Interviewer: The target is a cyanophage Pam3 baseplate plug gp18 domain-containing protein, or possibly one domain of it: MQVIPLQAIPNQRFNIVLNDQNCTLHLYQRRDYMFLDLSVDNVVIRQGMICLVNINLLNYPVNGFSGYLFFADNSDAGGTPVYDQLGSRYTLFYMTEEEANV

The starting design is a 93-residue minibinder: DEEFDEEFDKVLEEEIPGDDPENKKVMKALKKLRKKFKKKMKKAKSEDEKFLENQFFLMELYEALMKRFGKDPALVTKIMQKLNKVIVKFVQQ

This is the structural model for those sequences.
Amino acid sequence: MQVIPLQAIPNQRFNIVLNDQNCTLHLYQRRDYMFLDLSVDNVVIRQGMICLVNINLLNYPVNGFSGYLFFADNSDAGGTPVYDQLGSRYTLFYMTEEEANV
Amino acid sequence: DEEFDEEFDKVLEEEIPGDDPENKKVMKALKKLRKKFKKKMKKAKSEDEKFLENQFFLMELYEALMKRFGKDPALVTKIMQKLNKVIVKFVQQ
């Protein structure tokens, strides 16, 4: 399991290596919800993944990306990610398929 | 399709007490959103369209649940997690 470092800002795009996959993540706020776009090796995998907690943001397995992306609410109060609480209350993490299926 | 409806209804019945008139209203609204979603998925012509319809459905479900249960966001999160498992099973068919 790998914690993805985030800045507490409304819009960010960055590269990160997840299980030897060269990913580009674009995390952005639209009104009350955050959305995530994923590319691997400059190939778009998913766009507009709604950022809810405790679900696989990819929903189900996709071609070109291995693993799961999750948001957690570290307060356990429930809610959805908002930009000014990224990295503190709301943590994005990556799990391999093996880790998610233990 | 009938299995999806049954599993979806089971989650709602487990988590939402059916004897409260306001709860009956939100359950009706959630089932209406489900019918709209099923229609949209049937019309979708690509995997990308299906994925986006699923995202919109999740957002609509969350908004409807927060409208009724916003003072207990942990309950909404629990219901959404359970509904998402049912939705994923349906979408993967």
């Amino acid at each position: 399991m790998q914690v993805i470092p985030l800045q507490a800002i409304p819009n960010q795009r960055f590269n990160i290596v997840l299980n030897d996959q060269n990913c580009t993540l674009h995390l952005y706020q639209r009104r009350d919800y955050m959305f995530l776009d994923l590319s691997v090796d400059n190939v778009v995998i998913r766009q507009g993944m709604i950022c809810l907690v405790n679900i696989n943001l990819l929903n189900y397995p996709v071609n070109g990306f291995s693993g799961y992306l999750f948001f957690a609410d570290n307060s356990d109060a429930g809610g959805t990610p908002v930009y000014d609480q990224l990295g503190s209350r709301y943590t994005l993490f990556y799990m391999t398929e093996e880790e998610a299926n233990v | 399709d009938e299995e999806f409806d049954e599993e979806f209804d089971k989650v709602l019945e487990e988590e939402i007490p059916g004897d409260d008139p306001e709860n009956k209203k939100v359950m009706k609204a959630l089932k209406k959103l489900r019918k709209k979603f099923k229609k949209k998925m049937k019309k979708a012509k690509s995997e990308d369209e299906k994925f986006l319809e699923n995202q919109f459905f999740l957002m609509e479900l969350y908004e409807a649940l927060m409208k009724r249960f916003g003072k207990d966001p942990a309950l909404v999160t629990k219901i959404m997690q359970k509904l998402n498992k049912v939705i994923v099973k349906f979408v993967q068919q």

How does it sit?

Designer: Its third and fourth helices face the target. On helix 3, E47 and F51 meet the target's R46 region, Q55 and L58 lie against its I50 strand, and M59, Y62 and E63 gather around its Y33. Helix 4 runs along target loops, from G78 past V53 and I55 to Y60. All structures and outcomes here are computed, with no experimental check.

Interviewer: Is binding worse or better with E47P/Q55F/V91T?

Designer: Far worse, by prediction, and no reliable pose emerges. Proline cannot keep E47's salt bridge to the target's R46, and phenylalanine cannot make Q55's hydrogen bonds to the target's N59 and I50 backbone. Threonine adds polarity beside the target's Y60. Any of these could contribute.

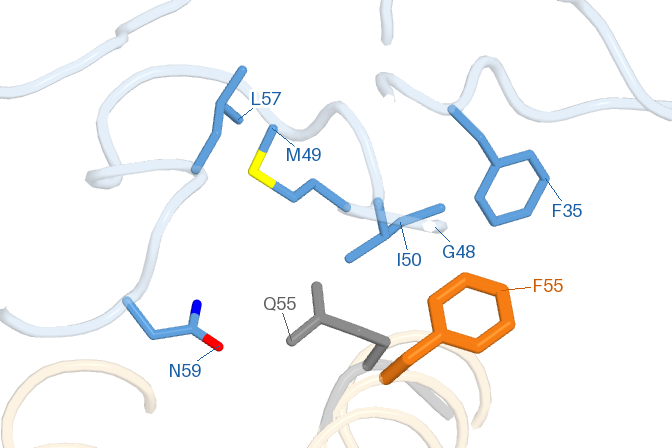
Q55F, overlaid on the starting pose near target I50 and N59, with the old side chain gray, the new one orange and target residues blue. Throughout, dashed lines are the polar contacts of just the one model drawn; the text follows the consensus of the predictions, so the two can differ.

Interviewer: Is F51L/E63L/M80L worth it?

Designer: Probably not; predicted binding falls sharply, leaving no dependable pose. F51's ring rests on the target's R46, M49 and N59, E63 hydrogen-bonds to its Y33, and M80 only grazes its L52. Leucine offers neither a ring nor a hydrogen bond, but the mutations can't be judged separately.

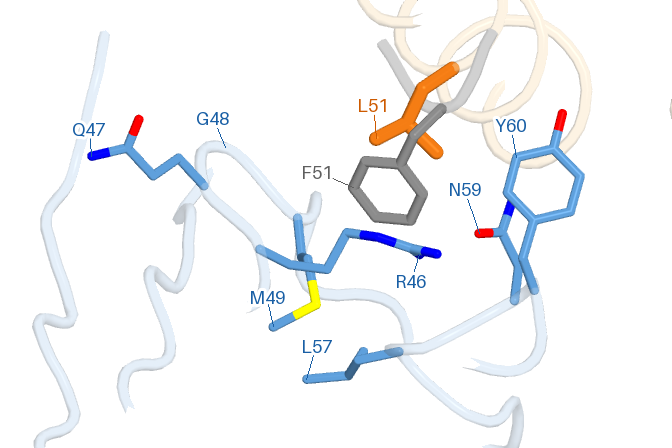
F51L near target R46, M49 and N59.

Interviewer: Would you label D48N/Q55F/A74K a gain, a loss or neutral?

Designer: A large predicted loss, with the binder's placement uncertain. D48 only brushes the target's R46, and A74 its loop around A77. That makes the loss of Q55's hydrogen bonds my main suspect, though this candidate doesn't isolate it.

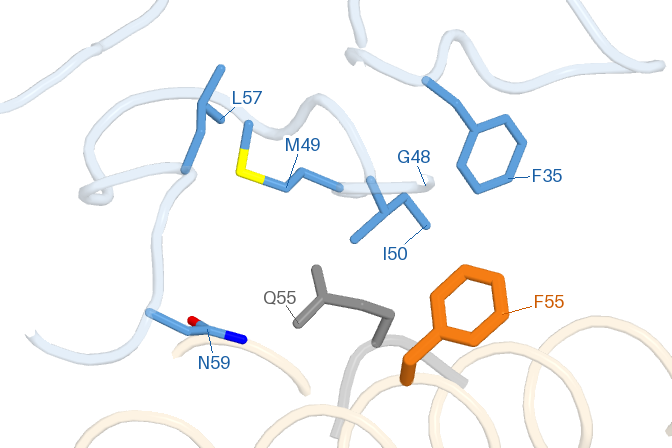
Q55F near target M49, I50 and N59.

Interviewer: Would F51Y be preferred over the working design?

Designer: No, the working design is predicted to bind far better, and the candidate finds no convincing pose. Tyrosine adds only a hydroxyl, so I infer that the site against the target's R46, M49 and N59 lacks room or a partner for it.

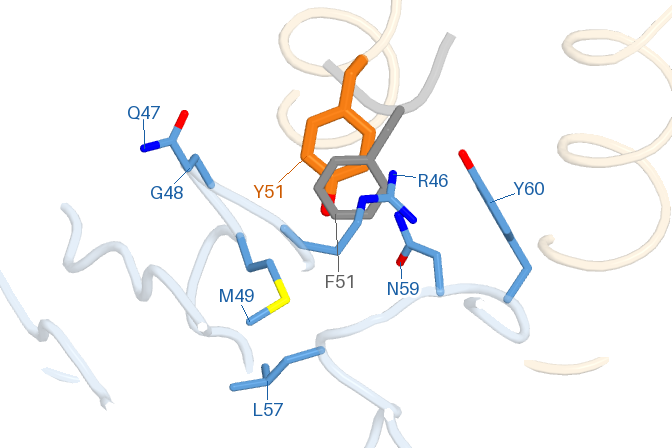
F51Y beside target R46, M49 and N59.

Interviewer: Does T77N make binding worse or better?

Designer: Better, in the prediction. On helix 4, threonine leans on the target's V53, while asparagine hydrogen-bonds to the backbone of its G79. An amide plausibly suits this loop, where glycines leave the backbone accessible. The binder's V88 also gains contact with the target's N59. T77N enters the working design.

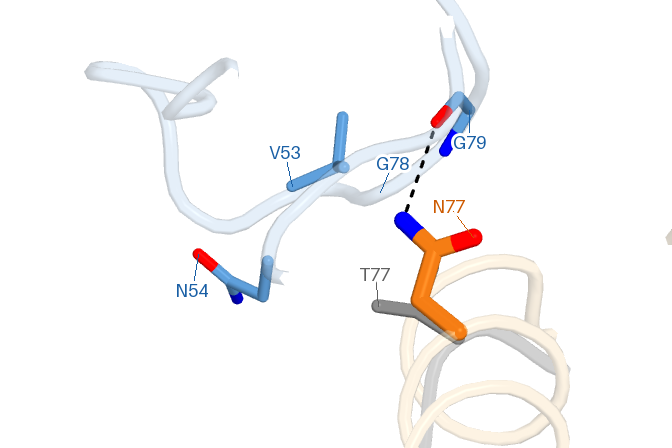
T77N near target V53, G78 and G79.

Interviewer: What about Q55Y, is that worthwhile?

Designer: Probably not; a steep drop in binding is predicted, with no trustworthy pose. Glutamine fits against the target's M49 and I50 while hydrogen-bonding to its I50 backbone and N59. A bulky ring presumably can't reproduce that arrangement, even with a hydroxyl.

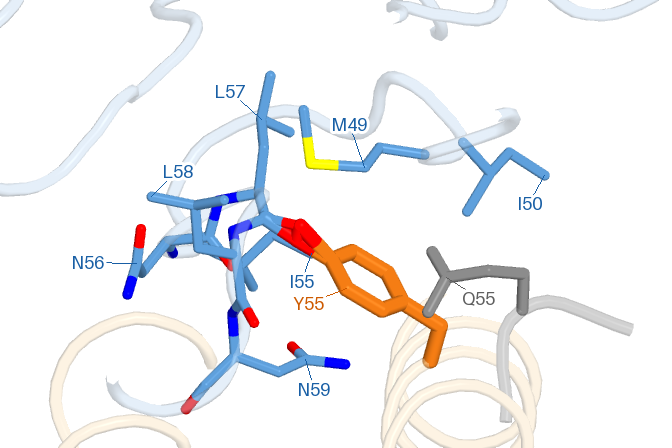
Q55Y near target M49, I50 and N59.

Interviewer: Is Q92M a gain, a loss or neutral?

Designer: Neutral, as modelled. At the end of helix 4, methionine keeps glutamine's contact with the target's Y60 and also reaches its P61. The extra nonpolar contact brings no evident benefit, so Q92 stays.

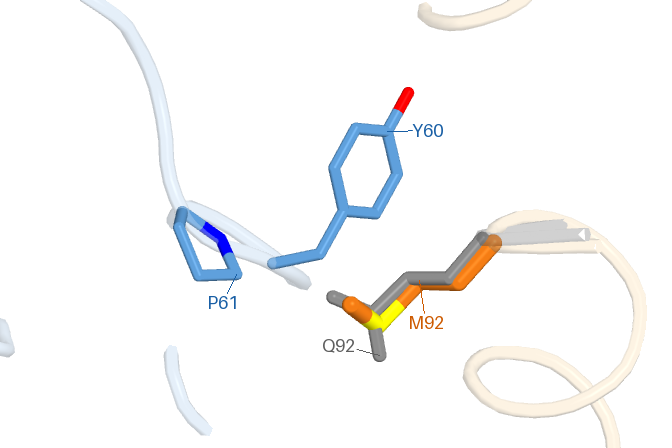
Q92M beside target Y60 and P61.

Interviewer: Would Q55N engage the target better than the working design?

Designer: No, it is predicted to bind worse. The shorter amide hydrogen-bonds to the target's backbone at G48 and I50 but loses its N59 and M49. The binder's M59 shifts from target Y33 toward F35 and I50, and its V88 leaves target N59. Glutamine's reach seems to matter.

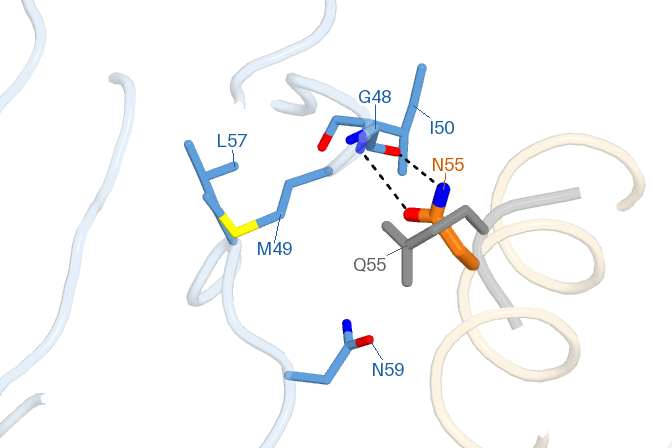
Q55N near target G48, I50 and N59.

Interviewer: Is binding worse or better with V91F?

Designer: The prediction is worse. Valine sits snugly against the target's Y60, whereas phenylalanine hardly meets it, and the binder's Q55 loses contact with target M49. The ring may be too large to settle there.

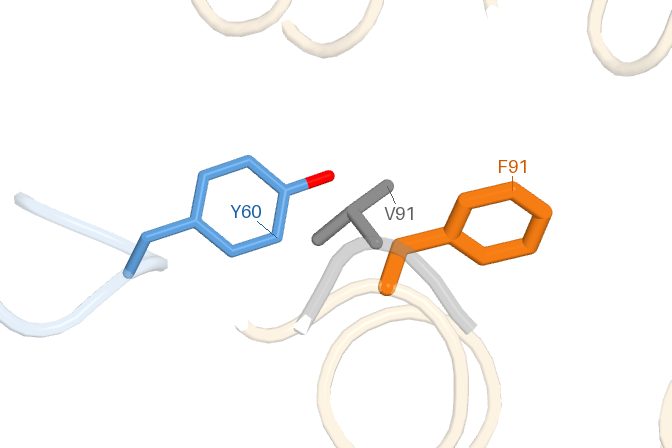
V91F beside target Y60.

Interviewer: Is Y62H worth making?

Designer: Not for binding; little change is expected. Histidine stays against the target's Y33 and L52 and hydrogen-bonds to its Y33 and T80. However, the binder loses hydrogen bonds from E63 to target Y33 and from N77 to target G79, plus P73's contact with target G78. These may cancel the gains, and Y62 stays.

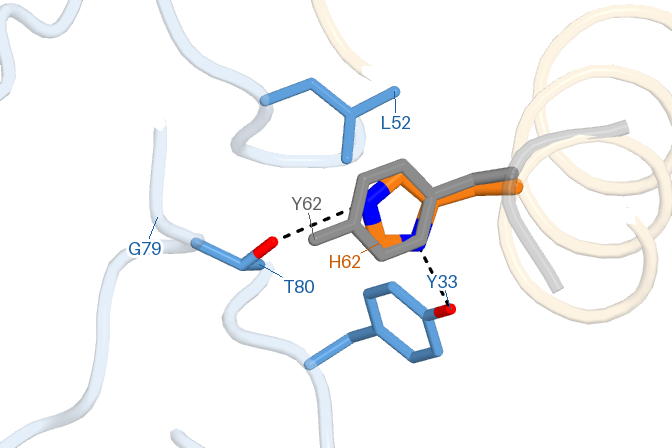
Y62H among target Y33, L52 and T80.

Interviewer: How would you label N84L?

Designer: A predicted loss. Leucine keeps asparagine's contact with the target's I55 and adds its N59, and the binder's Q81 and V88 gain contacts too. But N77's bond to the target's G79 backbone disappears. Perhaps helix 4 shifts at that end's expense.

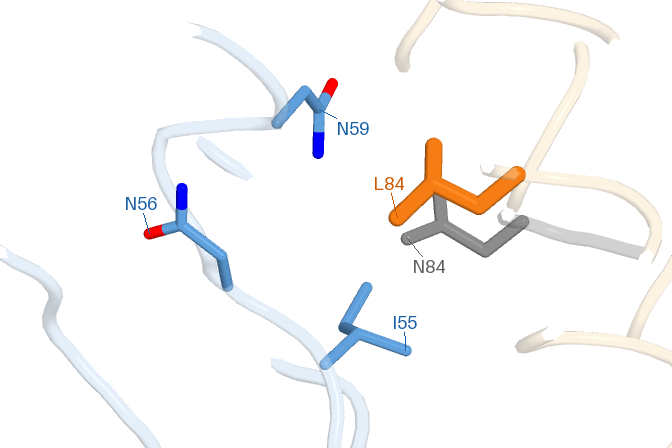
N84L near target I55 and N59.

Interviewer: Would E47D/N54H/Q55N be preferred to the working design?

Designer: No, the working design has the better predicted binding. Aspartate keeps the salt bridge to the target's R46 but misses its Y60. The binder's positions 54 and 55 both stop hydrogen-bonding to target N59, and F51 and V88 lose touch with it. Q55N is unfavorable alone, so the others' share is unclear.

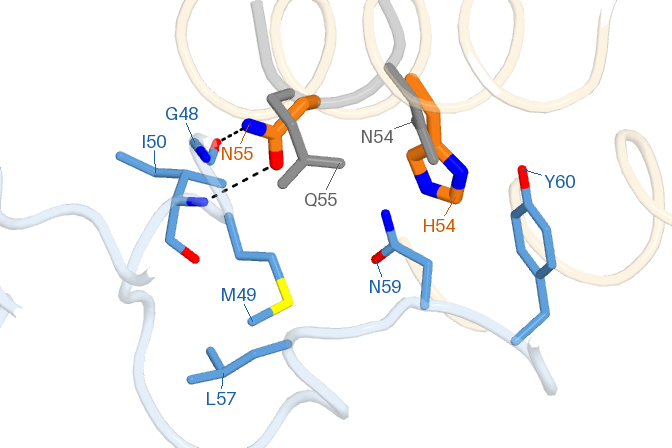
Q55N and N54H near target I50, N59 and Y60.

Interviewer: Is binding worse or better with D72R?

Designer: Neither; the prediction is essentially unchanged. Neither side chain makes lasting target contact from this binder loop, which probably explains why reversing the charge matters so little. D72 stays.

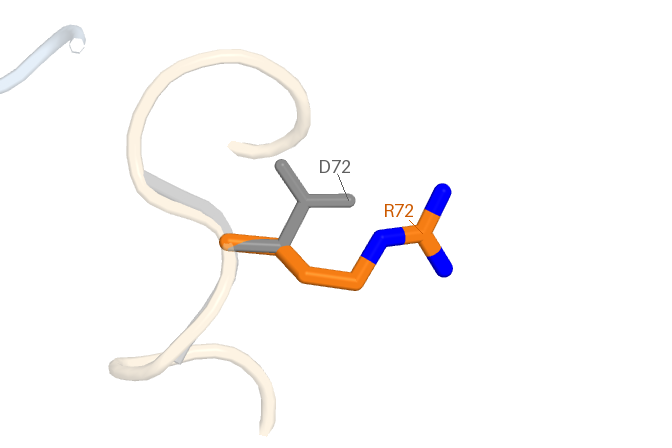
D72R, with no target residue close enough to draw.

Interviewer: Is M41F/E47D/P73G worth it?

Designer: Not for binding, which is expected to stay level. Position 41, on helix 2, is off the interface. D47 keeps the salt bridge to the target's R46, joined by the binder's D48, but loses the bond to target Y60. Glycine gives up most of proline's contact with target G78, while N77 gains target V53. The set is tolerated but not kept.

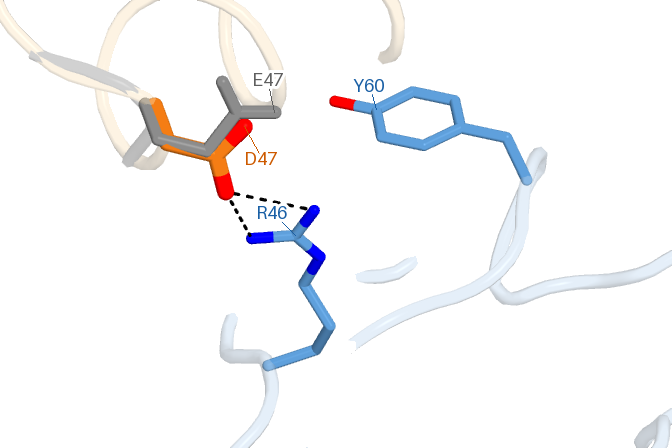
E47D near target R46 and Y60.

Interviewer: Gain, loss or neutral for V91I?

Designer: Neutral, by prediction, so valine stays. Isoleucine preserves the contact with the target's Y60, suggesting that a compact branched side chain suits the spot. The binder's Q55 loses target M49 here too, so that alone is unlikely to explain the V91F result.

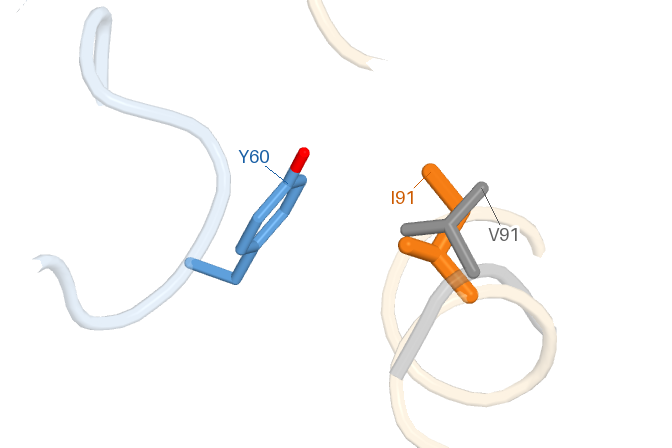
V91I beside target Y60.

Interviewer: Would you prefer E6K/Q55N/Q92M to the working design?

Designer: No, its computed binding is weaker. Position 6, on helix 1, makes no lasting target contact, and M92 adds the target's P61 as before. N55 again bonds to the target's G48 and I50 backbone but misses its N59. The single mutations point to Q55N as the likely cause.

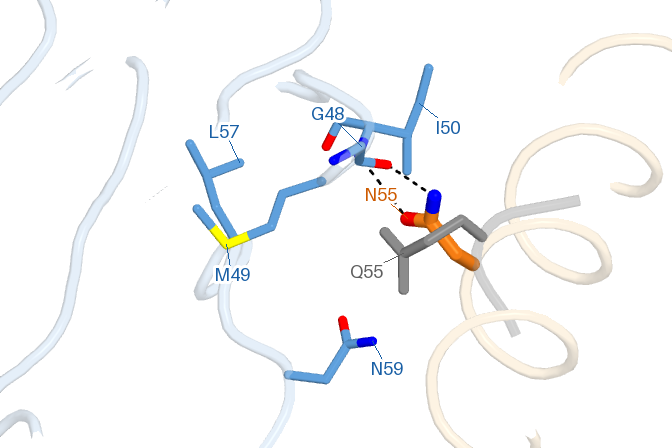
Q55N beside target G48, I50 and N59.

Interviewer: Is binding worse or better with Y62H/P73G/Q81E?

Designer: Better, as predicted, and this becomes the working design. H62 keeps tyrosine's contacts with the target's Y33, L52 and T80 and adds hydrogen bonds to Y33 and T80, though the binder's E63 loses its bond to Y33. N77 now holds the target's G78 backbone as well as G79, and touches its V53. G73 only skims that loop, and E81, like Q81, hardly meets the target's N54 and I55. Removing proline may let the loop accommodate both H62 and N77, but no single mutation can take the credit.

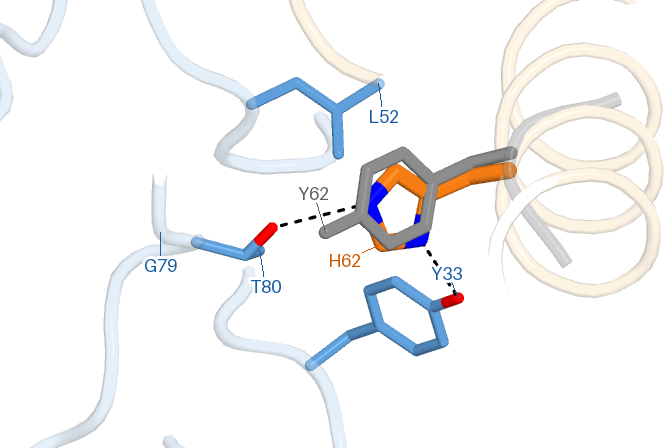
Y62H with target Y33, L52, G79 and T80.

Interviewer: Is Q55F/E63Q/V91W worth making?

Designer: Probably not; binding is predicted to fall a long way. F55 lies along the target's G48, M49 and I50 without glutamine's hydrogen bonds. Q63 still meets target Y33, but W91 scarcely reaches target Y60, and the binder's E47 loses both target R46 and Y60. Either new ring could be disrupting the fit.

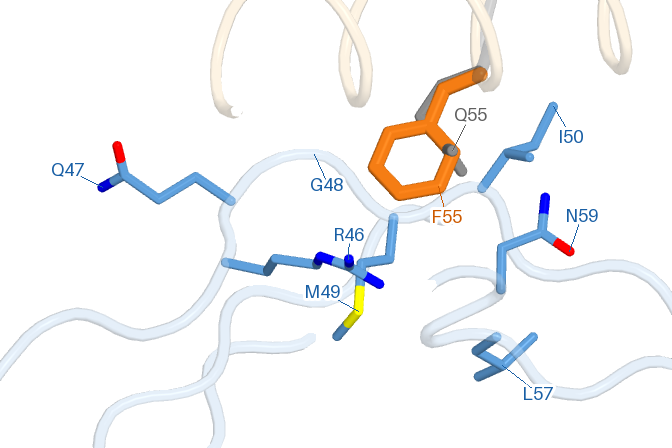
Q55F along target G48, M49 and I50.

Interviewer: And how would you label D48Y/Q55F/H62Y?

Designer: A large predicted loss, without a credible pose. The mutations put a ring near the target's R46, remove Q55's hydrogen bonds and replace the histidine that bonds to target Y33 and T80. Their effects are entangled, but every candidate with an aromatic residue at 55 fares very poorly.

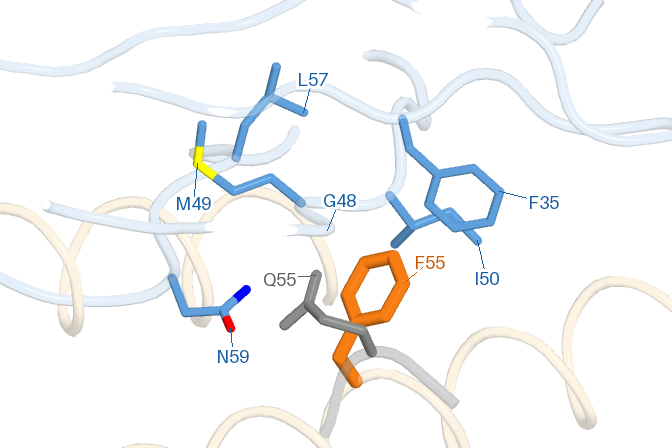
Q55F, overlaid on the working design's pose near target I50 and N59.

Interviewer: Which design is best overall?

Designer: The one carrying Y62H/P73G/T77N/Q81E. It is predicted to bind far better than the start, with a confidently modelled interface: DEEFDEEFDKVLEEEIPGDDPENKKVMKALKKLRKKFKKKMKKAKSEDEKFLENQFFLMELHEALMKRFGKDGALVNKIMEKLNKVIVKFVQQ

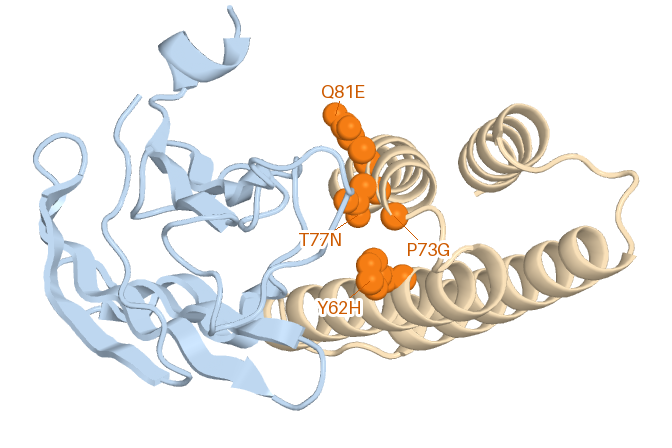
The final complex, with the target pale blue, the binder pale orange and side chains that differ from the start as orange spheres.

Interviewer: So what does this target want from a binder?

Designer: The predictions favor a precisely fitted helix 3, with phenylalanine at 51 against the target's R46, M49 and N59, and glutamine at 55 spanning its I50 backbone and N59. Around them, the binder keeps an acid at 47 for target R46, asparagine at 54 for target N59, and nonpolar L58 and M59 over target I50.

Toward the target's Y33 and glycine-rich loop, they favor hydrogen bonding: asparagine at 77, and histidine at 62 when accompanied by G73 and E81. Along the rest of helix 4, they favor asparagine over leucine at 84, and valine or isoleucine at 91 against target Y60, while 92 accepts glutamine or methionine.

They argue against rings at 55 or 91, a shorter amide at 55 and a hydroxyl on the ring at 51. Extra nonpolar contact alone brings no predicted gain at 84 or 92, so the existing hydrogen bonds are the first thing to protect.